How a small helical binder meets the DUF6907 domain: one design, changed step by step

The surface at stake is a mixed one. Two neighbouring strands of the target offer a greasy patch with positive charge close by, a loop beside them exposes backbone that can accept or donate hydrogen bonds, and a helix adds one more positive side chain. The target is a DUF6907 domain-containing protein from Streptomyces, and the binder is a minibinder of 80 residues. Every structure and every outcome described here is computed; none has been measured in a laboratory.

Target sequence: MTWPRSLAIDTVDHGTVVVPEPRWCTGHGWQVTPYLADVTHYSVPVKAAAMTEGHGLVEVMRARISHAPYAVKQPEPYPVVSVSADIHLDLDPAEARQVARALRVAALRLEQIAVEAARLRGGEGR
Starting binder sequence: DRISREQIESFISRLEEAIEKGSFSALEILSELVKSFPSKSDQELVELYADDVRQAIKNGNKDNAKQALKNLKDVLEELQ

Co-folded model of the target and the binder:
Amino acid sequence: MTWPRSLAIDTVDHGTVVVPEPRWCTGHGWQVTPYLADVTHYSVPVKAAAMTEGHGLVEVMRARISHAPYAVKQPEPYPVVSVSADIHLDLDPAEARQVARALRVAALRLEQIAVEAARLRGGEGR
Amino acid sequence: DRISREQIESFISRLEEAIEKGSFSALEILSELVKSFPSKSDQELVELYADDVRQAIKNGNKDNAKQALKNLKDVLEELQ
């Protein structure tokens, strides 16, 4: 049995704290000495991308399960889906169709991660 | 000129075994997989997903590595 696990995280405001690590969390190596309220768990992301002739690889969406259990200003009592989608391109019609296909894949993958997030929240669509 | 379905299936099987054993040899297998695609554009697309597997392996998280590998497998199916 490898879970539940706890991690020791150095914080700016509370020294080293031991926090529960959700089974889906990818770790905190990216997060160096956060404030306790900023401690954030992220899942493996889902991604969708198109390969275009004129713009190469275009990542149309990235989404992950996210939870900041100690957030104060905007409390997050439950995991949420964090989505990044930022496309500013002039596409020819063939490229637009490639991106459209990737957006349809993105929608499917977003729905799938939303279902998983709902399961983690106790099976309600909150 | 294209990587064959059999080669992809072999890479996936080797990755699954290495991940189950917790072996860092999975990192070298991923590098071989990416390099096996003849076009730079295919390599870039595959690399987008391979990075997640690599990160999970380095973190020692078997469950995350399996999920990231599933995401990679979906892309590889699309390329066939």

On the target, the greasy patch is made by Ala49, Met51 and Leu57, with Lys47 at its edge. Val44 and Pro45 lead into the first strand, Arg23 to Thr26 form the nearby loop, and Arg109 sits on the helix. The binder covers this surface mainly with its helices 3 and 4. From helix 3, Leu45 and Leu48 reach the greasy patch, Asp52 forms a salt bridge with Lys47, and Tyr49 bonds to the backbone of Lys47 and to Arg109. From helix 4, Asp63 pairs with Arg23 and Glu78 with Arg109, while Asn64 and Asn71 bond to target backbone at Cys25 and Pro45. Each trial below changes one or two binder residues in the parent, the best design so far, and a change is kept only if the prediction improves.

Trial 1 makes the change N64V. In the parent, Asn64 on helix 4 uses its side chain to hydrogen-bond to the backbone of the target's Cys25, and it also lies against Val44. With N64V in place, the target is expected to be engaged about as well as by the parent, which stays as it was. Val64 cannot make the hydrogen bond and rests on Thr26 instead, while the binder's Asp52 and Gln67 move onto Val44. Perhaps these greasy contacts make up for the lost polar one.

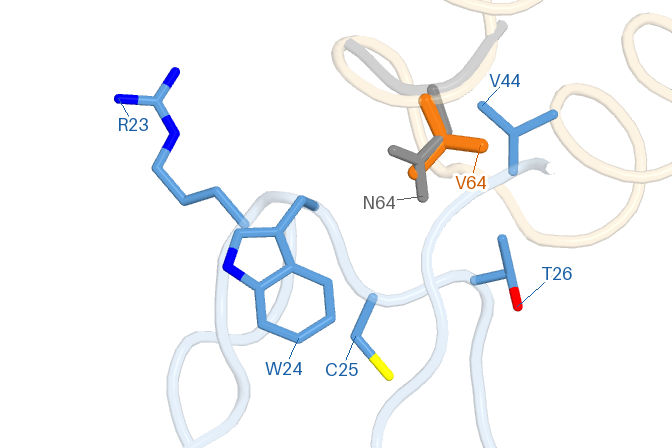
Close-up of N64V, with the old side chain in gray, the new one in orange and the target's Arg23, Trp24, Cys25, Thr26 and Val44 in blue. The close-ups each come from a single predicted structure, whose polar contacts are dashed; only those that persist from model to model count as bonds in the text.

Trial 2 tests S41L+N64H on the same parent. Ser41, on helix 3, touches the target's Met51; Asn64 has the Cys25 and Val44 contacts just described. The S41L+N64H variant is thought to leave this binder far less able to bind the target, and it is dropped. The model no longer settles on a trustworthy placement for the binder, so there are no new contacts to read. Both side chains become bulkier, which may be part of the trouble, but the trial cannot say which change does the harm.

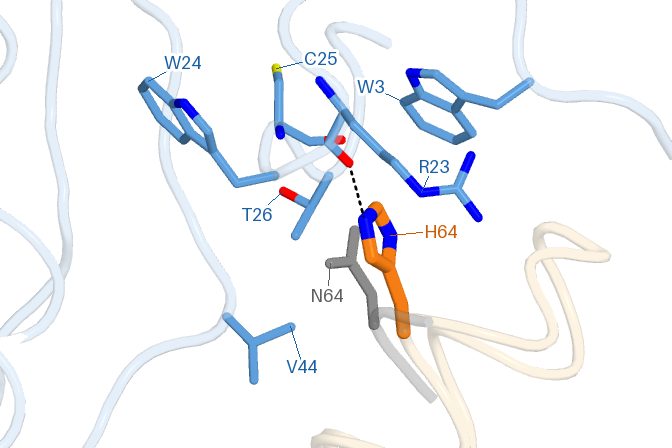
Close-up of N64H beside the target's Trp3, Arg23, Trp24, Cys25, Thr26 and Val44.

Trial 3 tests D42Q+L45F, again on the starting design. Asp42 has no steady contact with the target, while Leu45, one turn of helix 3 further on, sits on Leu57. D42Q+L45F is likely an improvement, and the pair becomes the new parent. Phe45 now reaches Ala49, Met51 and Leu57 together, Gln42 only grazes Met51, and Ser41 lets go of Met51. A larger, aromatic side chain probably covers more of the greasy patch, though D42Q came along and its share is unknown.

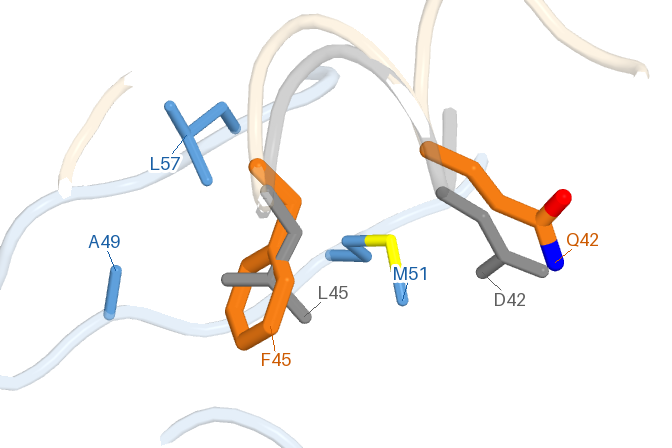
Close-up of L45F and D42Q with the target's Ala49, Met51 and Leu57.

Trial 4 makes N64D+L79Q in this new parent. Asn64 still bonds to the backbone of Cys25 and touches Val44; Leu79, near the end of helix 4, brushes Met51. Under N64D+L79Q, the interface with the target is predicted to become weaker, and the parent stands. Asp64 touches Thr26 and Val44 but loses the hydrogen bond, and Gln79 has no steady contact. Swapping a greasy side chain for a polar one near Met51 may cost something, as may a new charge at position 64; the two are not separated.

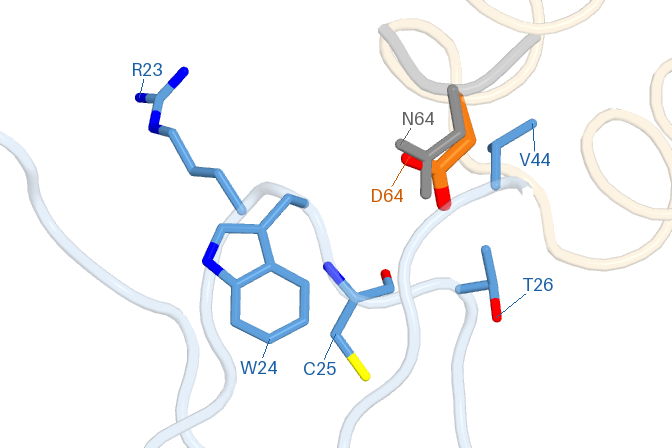
Close-up of N64D with the target's Arg23, Trp24, Cys25, Thr26 and Val44.

Trial 5 combines D52E+N64V. Asp52, on helix 3, lies against Pro45 and forms a salt bridge with Lys47, and Asn64 is as before. The D52E+N64V variant should bind the target far less tightly than the parent, by this prediction, and is not kept. Yet Glu52 keeps the salt bridge and touches Val44, Pro45 and Lys47, while Val64 rests on Thr26 and Val44. The contacts therefore do not explain the size of the drop. N64V alone made little difference in the starting design, so the longer acid at 52 is a suspect, but no more than that.

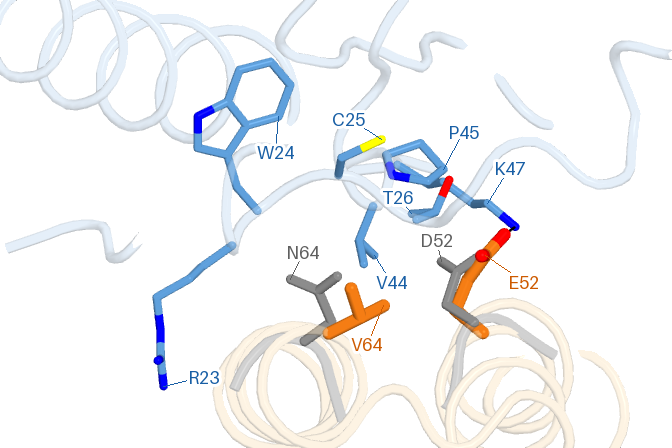
Close-up of N64V and D52E with the target's Arg23, Trp24, Cys25, Thr26, Val44, Pro45 and Lys47.

Trial 6 makes G60R+N64S. Gly60, in the loop between helices 3 and 4, comes lightly against the target's Met1, and Asn64 keeps its usual contacts. Relative to the parent, G60R+N64S is not predicted to alter the association with the target noticeably, so the parent is unchanged. Arg60 finds no steady partner, Ser64 rests on Thr26 without the bond to Cys25, and Gln67 picks up Val44. A small, neutral side chain seems tolerable at 64, at least in this company.

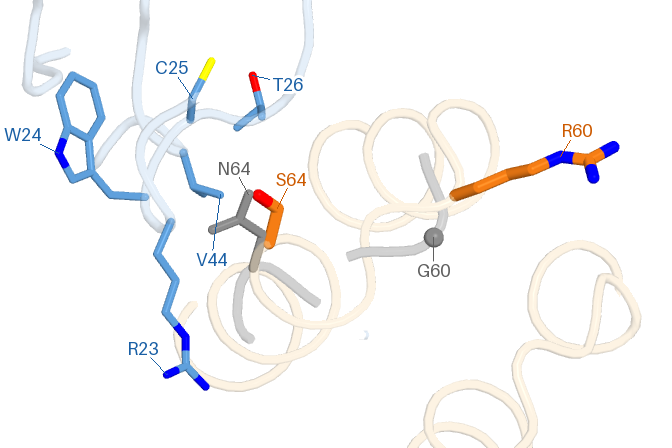
Close-up of N64S and G60R with the target's Arg23, Trp24, Cys25, Thr26 and Val44.

Trial 7 makes a single change, D74E. Asp74, on helix 4, has only a light contact with the target's Arg109. With D74E in place, the target is predicted to be engaged about as well as by the parent, which remains in force. Glu74 has no steady contact at all. The charge is the same and there was little contact to lose, which probably accounts for the small effect.

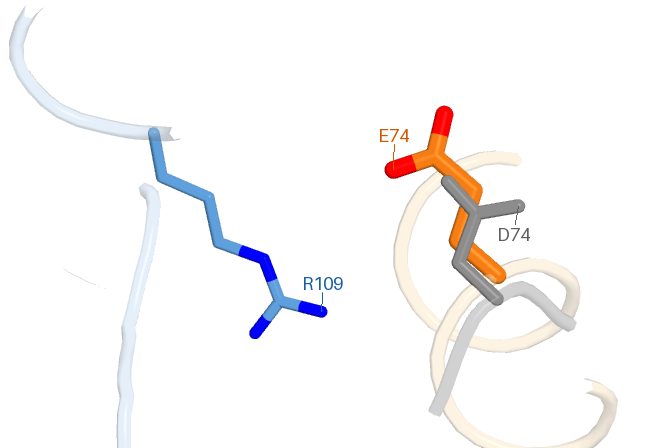
Close-up of D74E with the target's Arg109.

Trial 8 makes L48I. Leu48, in the middle of helix 3, touches Lys47 and Leu57, and its own backbone hydrogen-bonds to Lys47. The L48I variant is thought to leave this binder far less able to bind the target, and it is set aside. Ile48 keeps all of those contacts; the listed loss is elsewhere, where Asn61 no longer bonds to the backbone of Cys25. That seems a small loss for so large a drop. Isoleucine is as greasy as leucine but branches differently, so fit may matter here, though the contacts do not show it.

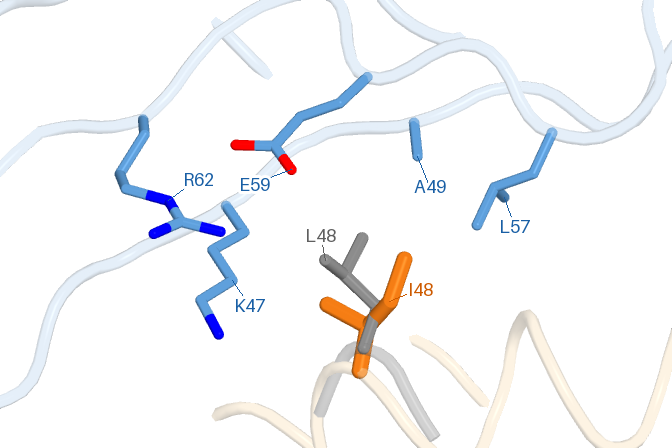
Close-up of L48I with the target's Lys47, Ala49, Leu57, Glu59 and Arg62.

Trial 9 makes F45R. Phe45, brought in by trial 3, covers Ala49, Met51 and Leu57. F45R is likely a large setback, and Phe45 stays. The model finds no dependable placement for the binder with Arg45. A positive charge is probably a poor match for a patch made of greasy side chains.

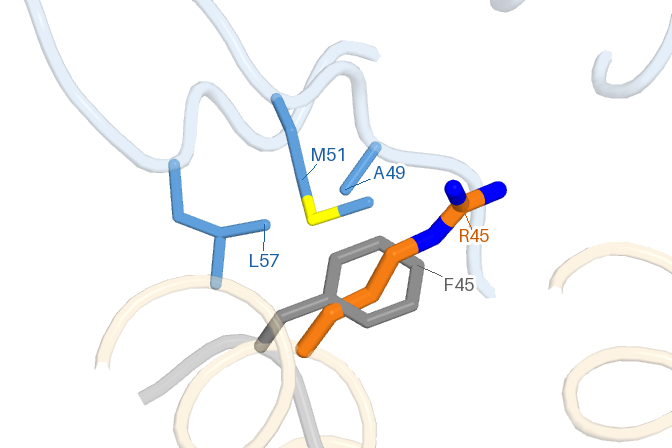
Close-up of F45R with the target's Ala49, Met51 and Leu57.

Trial 10 makes I12V+Y49Q. Ile12, on helix 1, has no steady contact with the target. Tyr49, on helix 3, lies along Lys47 and bonds to its backbone. Under I12V+Y49Q, the interface with the target is predicted to become stronger, and both changes join the parent. The contacts do not explain why: Gln49 still touches Lys47 but loses the bond, Val12 touches nothing on the target, and Asn61 and Asn64 both lose their bonds to the backbone of Cys25. Neither change can be credited alone.

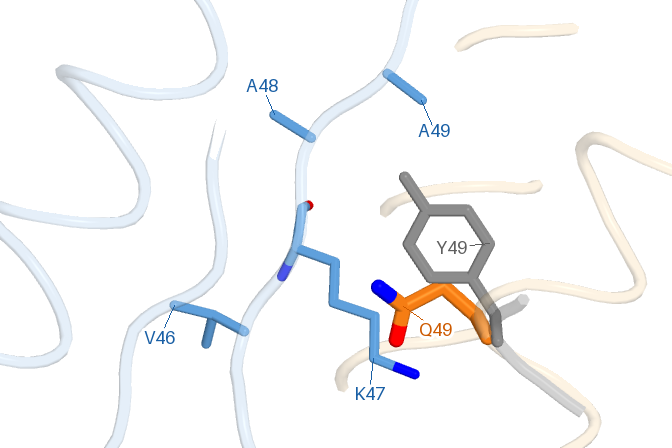
Close-up of Y49Q with the target's Val46, Lys47, Ala48 and Ala49.

Trial 11 makes V75A in that parent. Val75, on helix 4, makes only slight contact with Arg109. The V75A variant should, by prediction, bind the target more tightly than the parent, and it becomes the new one. Ala75 touches Arg109 just as lightly. Elsewhere, Gln49 now bonds to the backbone of Lys47, while Phe45 gives up Ala49. A smaller side chain may let the helices settle slightly differently, but that is a guess.

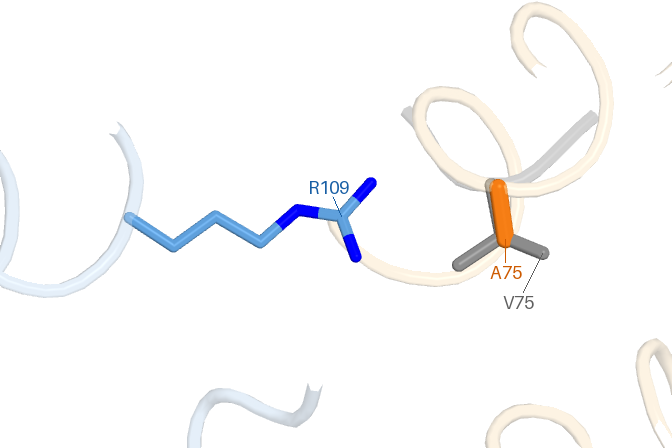
Close-up of V75A with the target's Arg109.

Trial 12 makes A68V. Ala68, on helix 4, just reaches the target's Val44. Relative to the parent, A68V is predicted to weaken the association with the target, and Ala68 is retained. Val68 makes a fuller contact with Val44, but Asp52 loses its own contact there. The added bulk may crowd a place that suits a small residue.

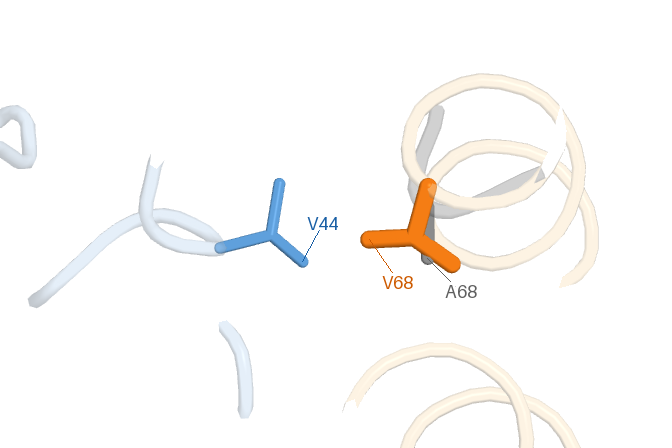
Close-up of A68V with the target's Val44.

Trial 13 makes D52Y+D63E. Asp52 touches Val44 and Pro45 and forms its salt bridge with Lys47; Asp63, at the start of helix 4, pairs with Arg23. With D52Y+D63E in place, the target is expected to be engaged far less well than by the parent, which is kept. Glu63 holds on to Arg23, and Tyr52 touches Val44, Pro45 and Lys47, but tyrosine has no negative charge to offer the lysine. Leu48 also loses its backbone bond to Lys47. The missing salt bridge is a likely contributor, with the effect of D63E left open.

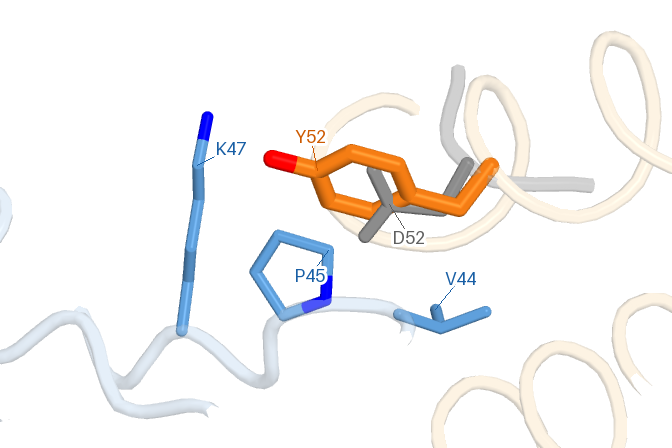
Close-up of D52Y with the target's Val44, Pro45 and Lys47.

Trial 14 makes E44D+A68L. Glu44, on helix 3, lightly meets Leu57, and Ala68 is again the small residue near Val44. The E44D+A68L variant is thought to leave this binder far less able to bind the target, so neither change is carried forward. Asp44 meets Leu57 as before and Leu68 lies on Val44, but the whole binder shifts. Asp63 loses Arg23, and Leu48 loses its backbone bond to Lys47. Leucine is much larger than alanine, and its bulk may push the binder out of place, though E44D was present too.

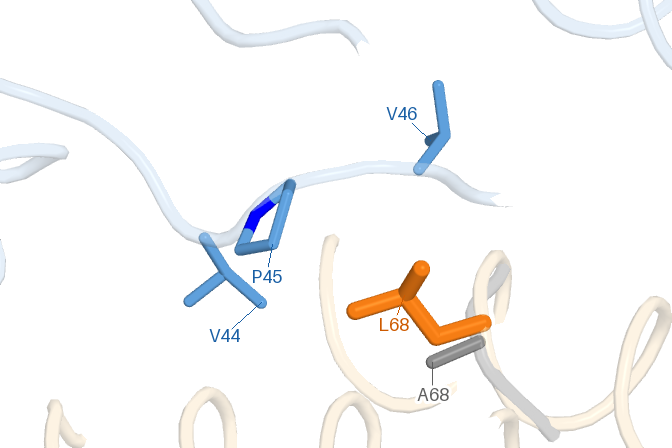
Close-up of A68L, with the old binder laid onto the new pose, and the target's Val44, Pro45 and Val46.

Trial 15 makes F45R once more, now in the parent that carries I12V, Y49Q and V75A. Here Phe45 touches Met51 and Leu57. F45R is again likely a large setback, and Phe45 remains. As before, no reliable placement emerges with Arg45, which fits the idea that charge is unwelcome against this patch.

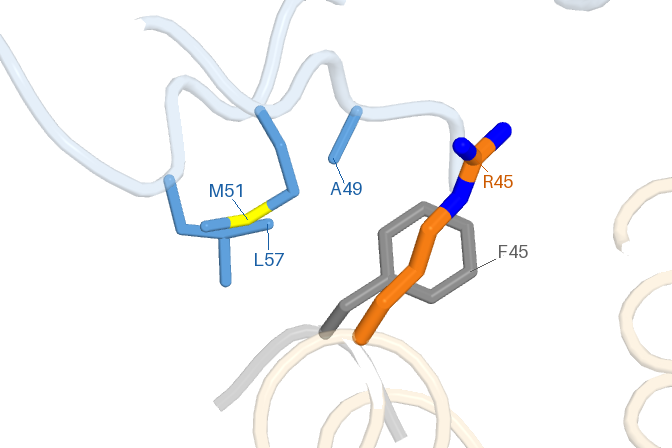
Close-up of F45R in the later parent, with the target's Ala49, Met51 and Leu57.

Trial 16 makes Q49Y+Q55E. Gln49 bonds to the backbone of Lys47, and Gln55, further along helix 3, has no steady contact. Under Q49Y+Q55E, the interface with the target is predicted to become neither clearly stronger nor weaker, and the parent stays. Tyr49 keeps the backbone bond, lies along Lys47 and adds a bond to Arg109, while Asp52 loses Val44; Glu55 touches nothing. The gains and the loss may roughly cancel.

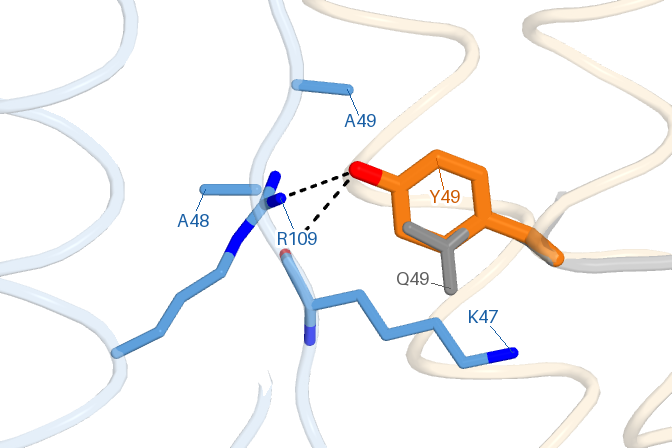
Close-up of Q49Y with the target's Lys47, Ala48, Ala49 and Arg109.

The best design is therefore the parent left by trial 11, which carries I12V, D42Q, L45F, Y49Q and V75A. It is predicted to bind far better than the starting design, and its modelled interface is a confident one.

Final binder sequence: DRISREQIESFVSRLEEAIEKGSFSALEILSELVKSFPSKSQQEFVELQADDVRQAIKNGNKDNAKQALKNLKDALEELQ

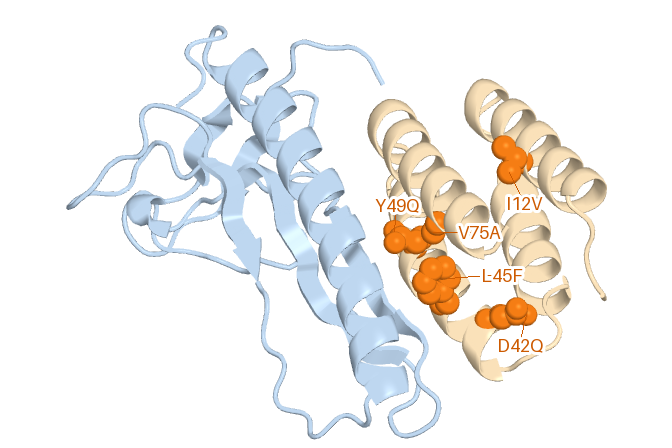
The whole final complex, with the target in pale blue, the binder in pale orange, and the side chains that differ from the start, at positions 12, 42, 45, 49 and 75, as orange spheres.

What does this target want from a binder? The predictions favor a large greasy side chain at position 45, against Met51 and Leu57. Phenylalanine arrived in a winning pair, and arginine there failed badly in two different parents. Position 48 favors leucine, and even isoleucine is predicted to cost a great deal. Position 52 favors aspartate, facing Lys47: both replacements fared far worse, though each came with a second change. Position 68 favors alanine, since valine alone was worse and leucine, in a pair, much worse.

Other positions are more forgiving or less certain. Position 64 accepts valine, and serine alongside another change, so its bond to Cys25 looks dispensable; aspartate and histidine appeared only in losing pairs. Position 49 seems to work with glutamine or tyrosine, each judged only in a pair. Acids at 63 and 78 answer Arg23 and Arg109, and Asn59, Asn61 and Asn71 bond to the target's backbone. Of these five, only 63 was varied, and never alone, so keeping them is the cautious choice. Above all, the predictions advise against putting positive charge on the greasy patch or extra bulk where helix 4 passes Val44.